Designing a nanobody against a Proteiniclasticum tail assembly chaperone

The target is a tail assembly chaperone from Proteiniclasticum, or possibly one domain of it. The site is a mostly helical surface where hydrophobic side chains lie among charged ones.

Target sequence: MAKVYDIVNRLKNEKPIIKLTEDRSFQVYTSKNSAILIKGIAEDKDIDEFKRIDMIIEAGLGKEALDLVNELELTIPELTIIVNAIMAAISDIELEEMEKLADEEVKKQRKK

Starting nanobody sequence: EVQLVESGGGLVQAGGSLRLSCVASGITLDNYLMAWYRQPPGNERDWVATIYKGDTAYADSVKGRFTVSRDNAKNTLYLQMNSLEPEDTATYYCWDFYKDIWGQGTLVTVSS

Numbering runs sequentially along each chain and follows no antibody scheme. The structures and outcomes here are all computed, and none has been measured in a laboratory.

At the start, the binder's CDR2 lies over target M55 and its neighbors, CDR3 meets target Y29, L37, E58 and A59, and the framework adds packing and salt bridges. Each new design is compared with the best so far, called the working design, which is initially the starting nanobody.

1. What happens when L33G removes a side chain from the binder's CDR1? The design is less likely to bind, by the model. L33 packs against target A59, whereas the glycine version has no dependable placement on the target. Losing a hydrophobic contact and loosening the backbone could both contribute. Leucine stays.

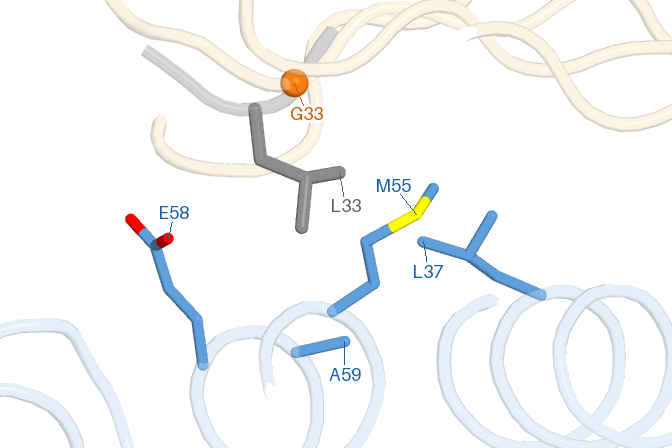
L33G is shown near target L37, M55, E58 and A59, with old side chains in gray, new ones in orange and target residues in blue. Throughout, dashed lines are the polar contacts of just the one model drawn; a bond that most other predictions lack is treated as absent in the text.

2. How does K53W, in CDR2, fare? It is predicted to be harmful. Binder K53 has no consistent contact with the target, yet with tryptophan there the model cannot settle on a complex. The contacts do not explain this, and the substitution is dropped.

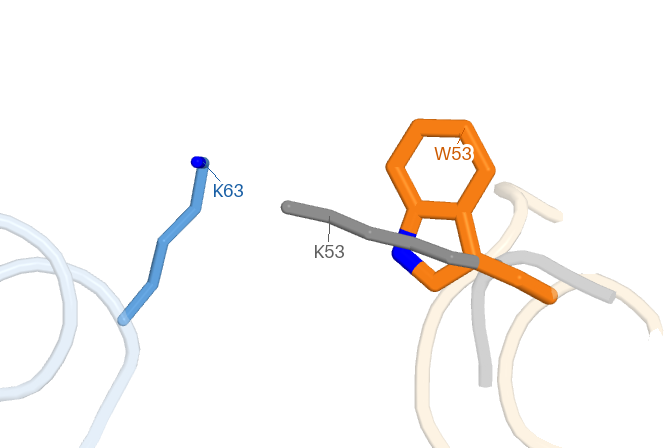
K53W is shown beside target K63.

3. What comes of combining D55Y in CDR2 with F97P and K99D in CDR3? By the model, binding becomes less likely. Binder D55 forms a salt bridge with target K51, F97 rests on target Y29, L37 and A59, and K99 has no lasting partner. The new design has no reliable pose. Losing the charge pair or the aromatic ring could account for that, but the three effects cannot be separated, and none of the substitutions is kept.

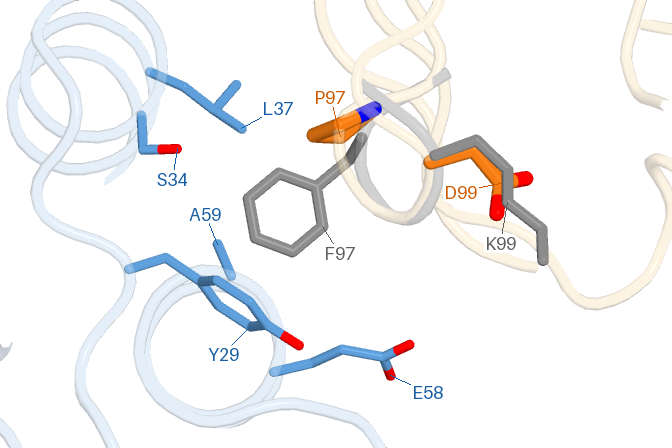
F97P and K99D are laid onto the earlier design's pose, near target Y29, L37 and A59.

4. What does the smaller side chain of Y52T do in CDR2? This design is far more likely to bind, by the model. Binder Y52 packs on target M55 and E58 and hydrogen-bonds to E58, while threonine keeps only the M55 contact. However, binder L33 now reaches target E58, and binder D55 and A57 both meet target M55. Removing the ring probably lets the surrounding residues settle against the helix, which appears to be worth more than the lost hydrogen bond. Y52T enters the working design.

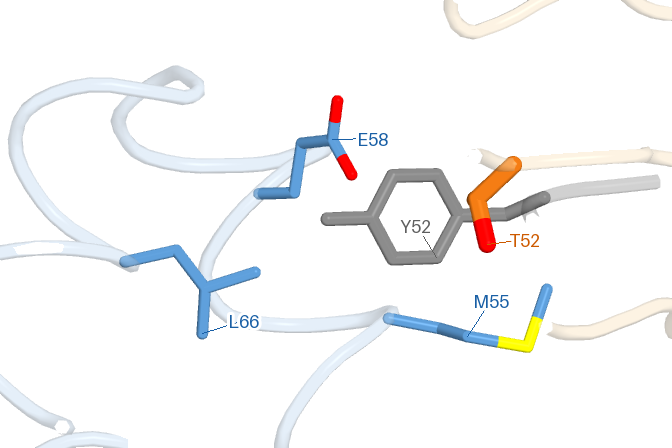
Y52T is shown with target M55, E58 and L66.

5. What if M34V in CDR1 is joined by T52Y and G54D in CDR2? The combination is predicted to be very harmful. Neither M34 nor G54 of the binder steadily touches the target, T52 lies against target M55, and the altered binder cannot be placed with confidence. Reversing the previous gain is a likely cause, although the other two substitutions may add to it. The working design is unchanged.

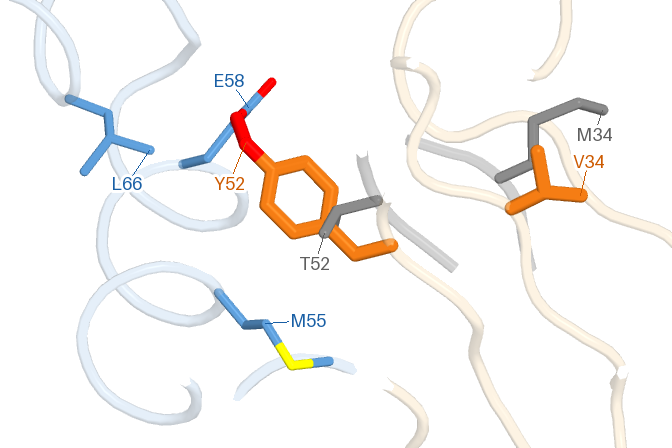
T52Y and M34V are shown with target M55, E58 and L66.

6. Where do L33Y, T56Y and Y98Q, one in each CDR, lead? They give a design much less likely to bind, by the model, and it sits in a different pose. Binder residue 33 leaves target E58 and A59 to pack on L37, G40, I41, I47 and M55, with hydrogen bonds to D44 and the G40 backbone. Binder residue 56 loses its faint touch on target I47 and M55. Binder Q98 rests on target M55, giving up the tyrosine's hold on E58, G62 and the K63 backbone. A well-connected new residue can evidently belong to a poorer interface, and all three substitutions are discarded.

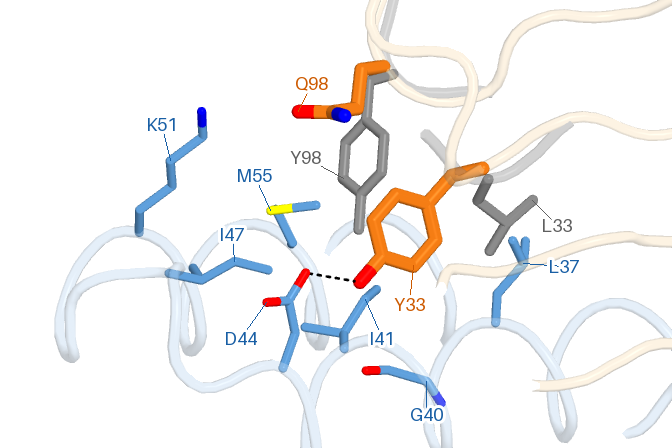
L33Y and Y98Q are shown with the old binder laid onto the new pose, near target L37, G40, I41, D44 and M55.

7. How about K53R and T56F in CDR2, along with F97Y in CDR3? Together they are predicted to be helpful. Binder Y97 keeps the phenylalanine's packing on target Y29 and A59, extends it to S34 and L37, and hydrogen-bonds to S34 and the A59 backbone. Binder F56 only grazes the target, and R53 comes near the like charge of target K63. Elsewhere, binder T52 gains contact with target E58 and binder A57 with target I41, while binder Y98 shifts its hydrogen bond from the side chain of target E58 to its backbone. The new hydroxyl at 97 is a plausible source of the gain, but it is not tested alone. All three substitutions are carried forward.

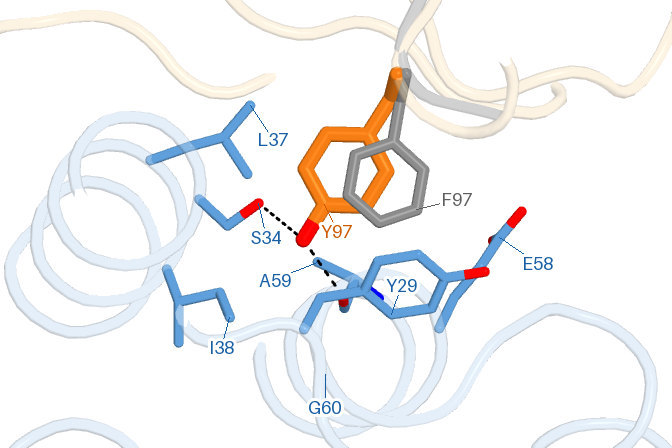
F97Y is shown among target Y29, S34, L37 and A59.

8. What is the effect of L33V in CDR1 with D55Y and F56T in CDR2? Binding is far less likely, by the model. Binder L33 packs on target E58 and A59, D55 pairs with target K51 and touches M55, and F56 merely brushes the surface. After the substitutions, no convincing complex emerges. Valine may be too short, and tyrosine cannot replace a salt bridge, though neither can be singled out. The set is left behind.

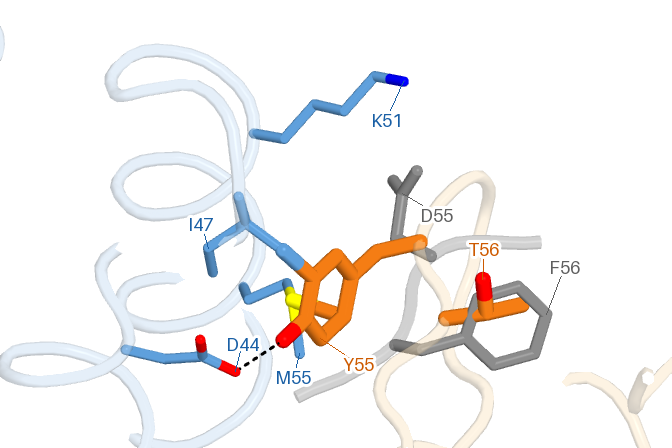
D55Y and F56T are shown near target D44, I47, K51 and M55.

9. What does a positive charge do in CDR3, through Y98K? The predicted harm is large. Binder Y98 packs on target Y29 and G62 and hydrogen-bonds to the E58 backbone, but lysine finds no steady partner. Binder Y97 also loses its hold on target S34, and binder A57 loses target I41. The ring seems to help seat the binder beyond its own contacts, so tyrosine remains.

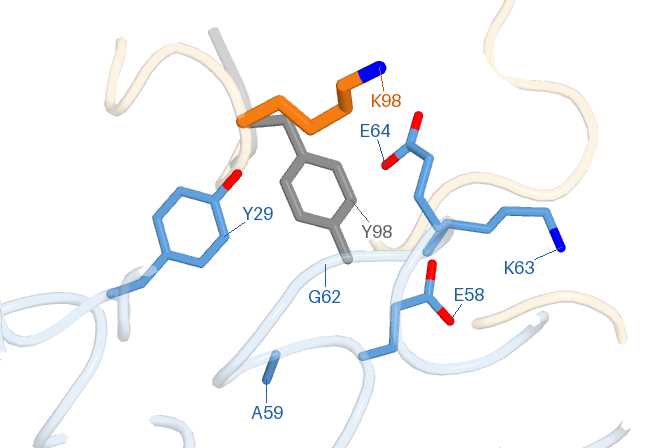
Y98K is shown near target Y29, E58, G62 and K63.

10. What follows from T50D in CDR2? The design is much less likely to bind, by the model. Binder T50 packs on target L37 and M55, and the aspartate version yields no trustworthy pose. A carboxylate pressed against these hydrophobic residues would probably lose its water without gaining a partner. Threonine is retained.

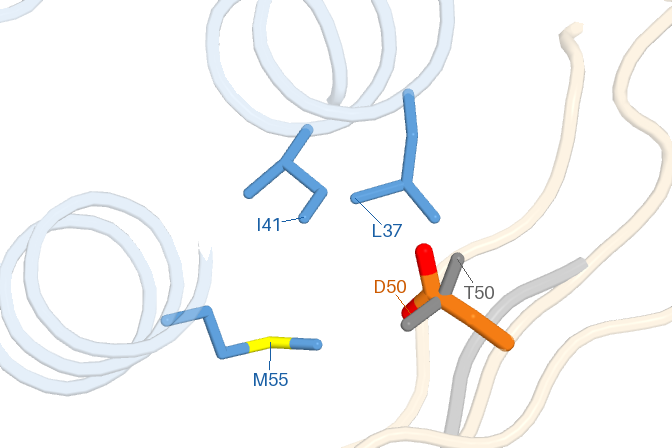
T50D is laid onto the earlier design's pose, beside target L37, I41 and M55.

11. How does the interface respond to A35L in CDR1? The substitution is predicted to be strongly harmful. Binder A35 only just reaches target L37, and with leucine in its place the model finds no clear way to dock the binder. A light contact may mean that there is room for a methyl group and little else. Alanine stays.

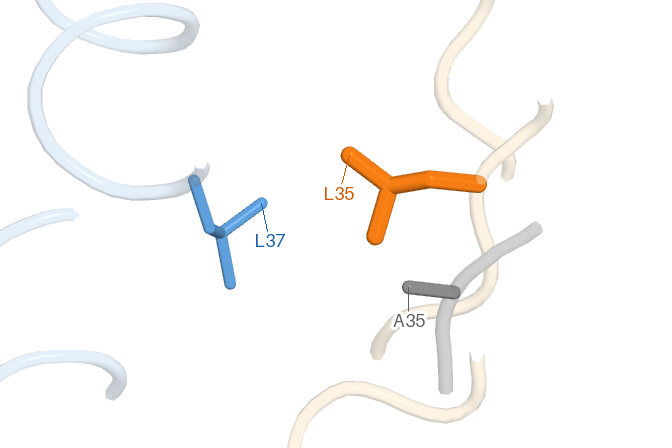
A35L is shown next to target L37.

12. And A35M, with an unbranched, more flexible side chain? By the model, this design is also far less likely to bind. The alanine's light touch on target L37 again gives way to an uncertain pose. Since two differently shaped hydrophobic residues fare alike, size is the likely problem. The working design keeps A35.

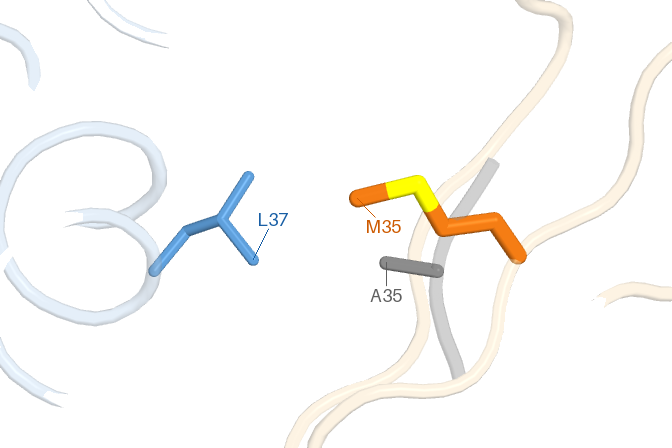
A35M is shown next to target L37.

13. What changes with Y58L in CDR2? It is predicted to be harmless, with no clear benefit either. Binder residue 58 hydrogen-bonds to target D44 through its backbone, which leucine does just as tyrosine does, and this probably explains the tolerance. Binder R53 also ceases to sit close to target K63, without an overall gain. The working design retains Y58.

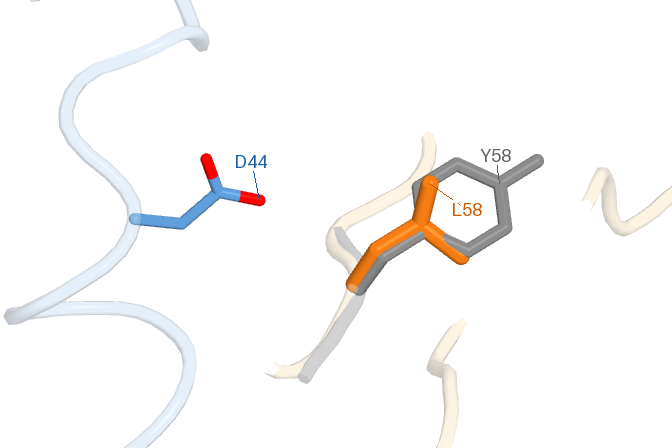
Y58L is shown with target D44.

14. What does T52I make of the CDR2 position visited earlier? The design is more likely to bind, by the model. Threonine and isoleucine both pack on target M55 and E58, so the partners alone do not explain the gain. Isoleucine keeps the branched shape while replacing the hydroxyl with hydrocarbon, which may suit the methionine without the bulk of tyrosine. T52I joins the working design.

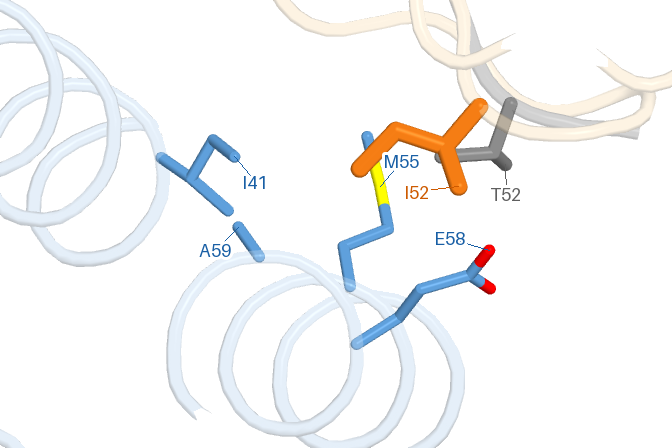
T52I is shown among target I41, M55, E58 and A59.

15. What results from I52Y and F56T in CDR2 together with Y97L in CDR3? The trio is predicted to do considerable harm. In the working design, binder I52 packs on target M55 and E58, F56 skims target I47 and M55, and Y97 both packs and hydrogen-bonds around target S34 and A59. The new design has no secure pose. It restores the ring at 52 and removes the ring and hydroxyl at 97, and either could be responsible. Nothing is carried forward.

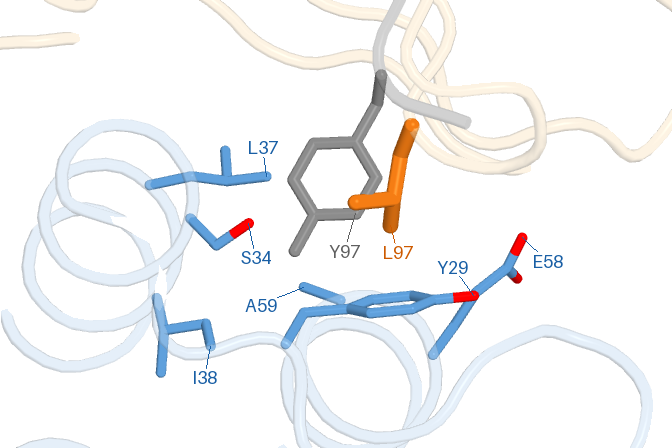
Y97L is shown among target Y29, S34, L37 and A59.

16. How does arginine do in CDR3, as Y98R? It makes binding less likely, by the model. Here binder Y98 packs on target Y29 and G62 and hydrogen-bonds to the E58 side chain and the backbones of E58 and K63, whereas arginine barely reaches Y29. Binder Y32 and L33 gain contacts, but binder D55 loses target M55, and the backbone hydrogen bond from binder Y58 to target D44 disappears. The gains apparently fall short of the losses, and Y98 is kept.

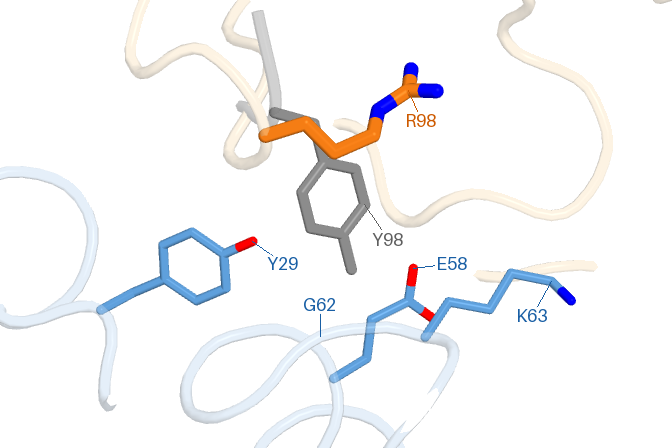
Y98R is shown near target Y29, E58, G62 and K63.

17. What about the opposite charge, Y98E? This substitution is predicted to be harmful too. The tyrosine's packing and hydrogen bonds are lost, and the glutamate lies close to target E58, where repulsion may add to the cost. Because both charge signs do worse here, the missing ring and hydroxyl are the likely common cause. Tyrosine stays.

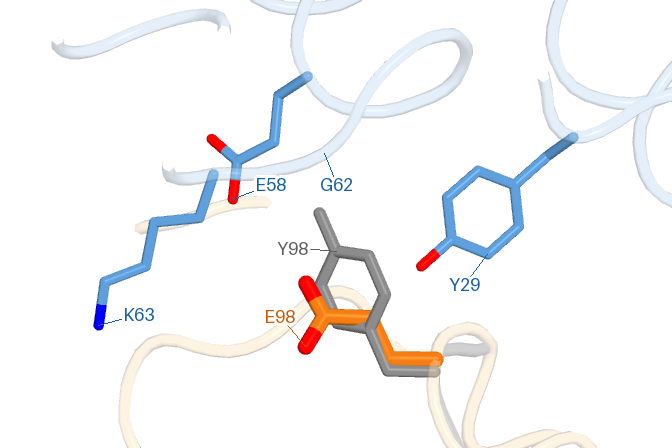
Y98E is shown near target Y29, E58, G62 and K63.

The best design overall is design 14, which carries Y52I, K53R, T56F and F97Y relative to the start. By the model, it is far more likely to bind than the starting nanobody, and its interface is predicted with confidence.

Final nanobody sequence: EVQLVESGGGLVQAGGSLRLSCVASGITLDNYLMAWYRQPPGNERDWVATIIRGDFAYADSVKGRFTVSRDNAKNTLYLQMNSLEPEDTATYYCWDYYKDIWGQGTLVTVSS

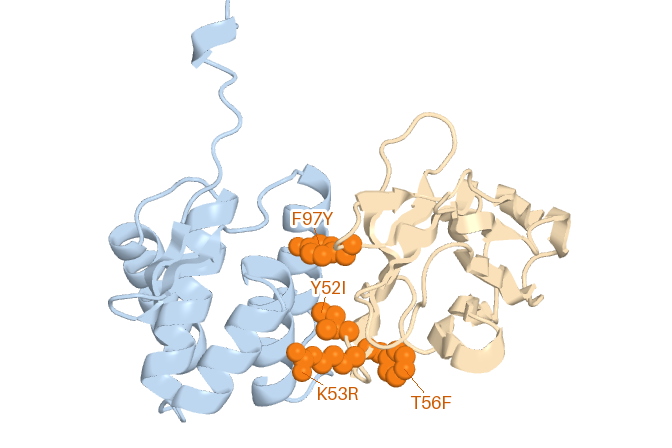
The whole final complex is shown with the target in pale blue, the binder in pale orange and the side chains that differ from the start as orange spheres.

What, then, does this target want from a binder? The predictions favor a close, uncharged fit over target L37, M55 and A59. On the binder, that means leucine at 33, a small residue at 35, threonine at 50 and a compact, branched residue at 52, where isoleucine does best of those tried. In CDR3 they favor tyrosine at 98, spanning target Y29, E58, G62 and K63. Tyrosine also appears to suit 97, where it reaches target S34 and A59, though it arrives with other substitutions.

Around this center, the modelled complex pairs binder D55 with target K51, binder E44 with target K32, and binder K63 with target D44 and D46. Binder R53 forms salt bridges with target E58 and D67 in the final structure, despite lying near target K63. Binder Y37, W47, W95 and W102 cover the helix bearing target N33 and L37. None of these contributions is isolated by a design that changes only that residue from its final form. Binder position 58 contacts through its backbone and accepts either tyrosine or leucine.

The predictions argue against glycine at binder position 33, larger side chains at 35, aspartate at 50, tyrosine at 52, tryptophan at 53 and a charge of either sign at 98.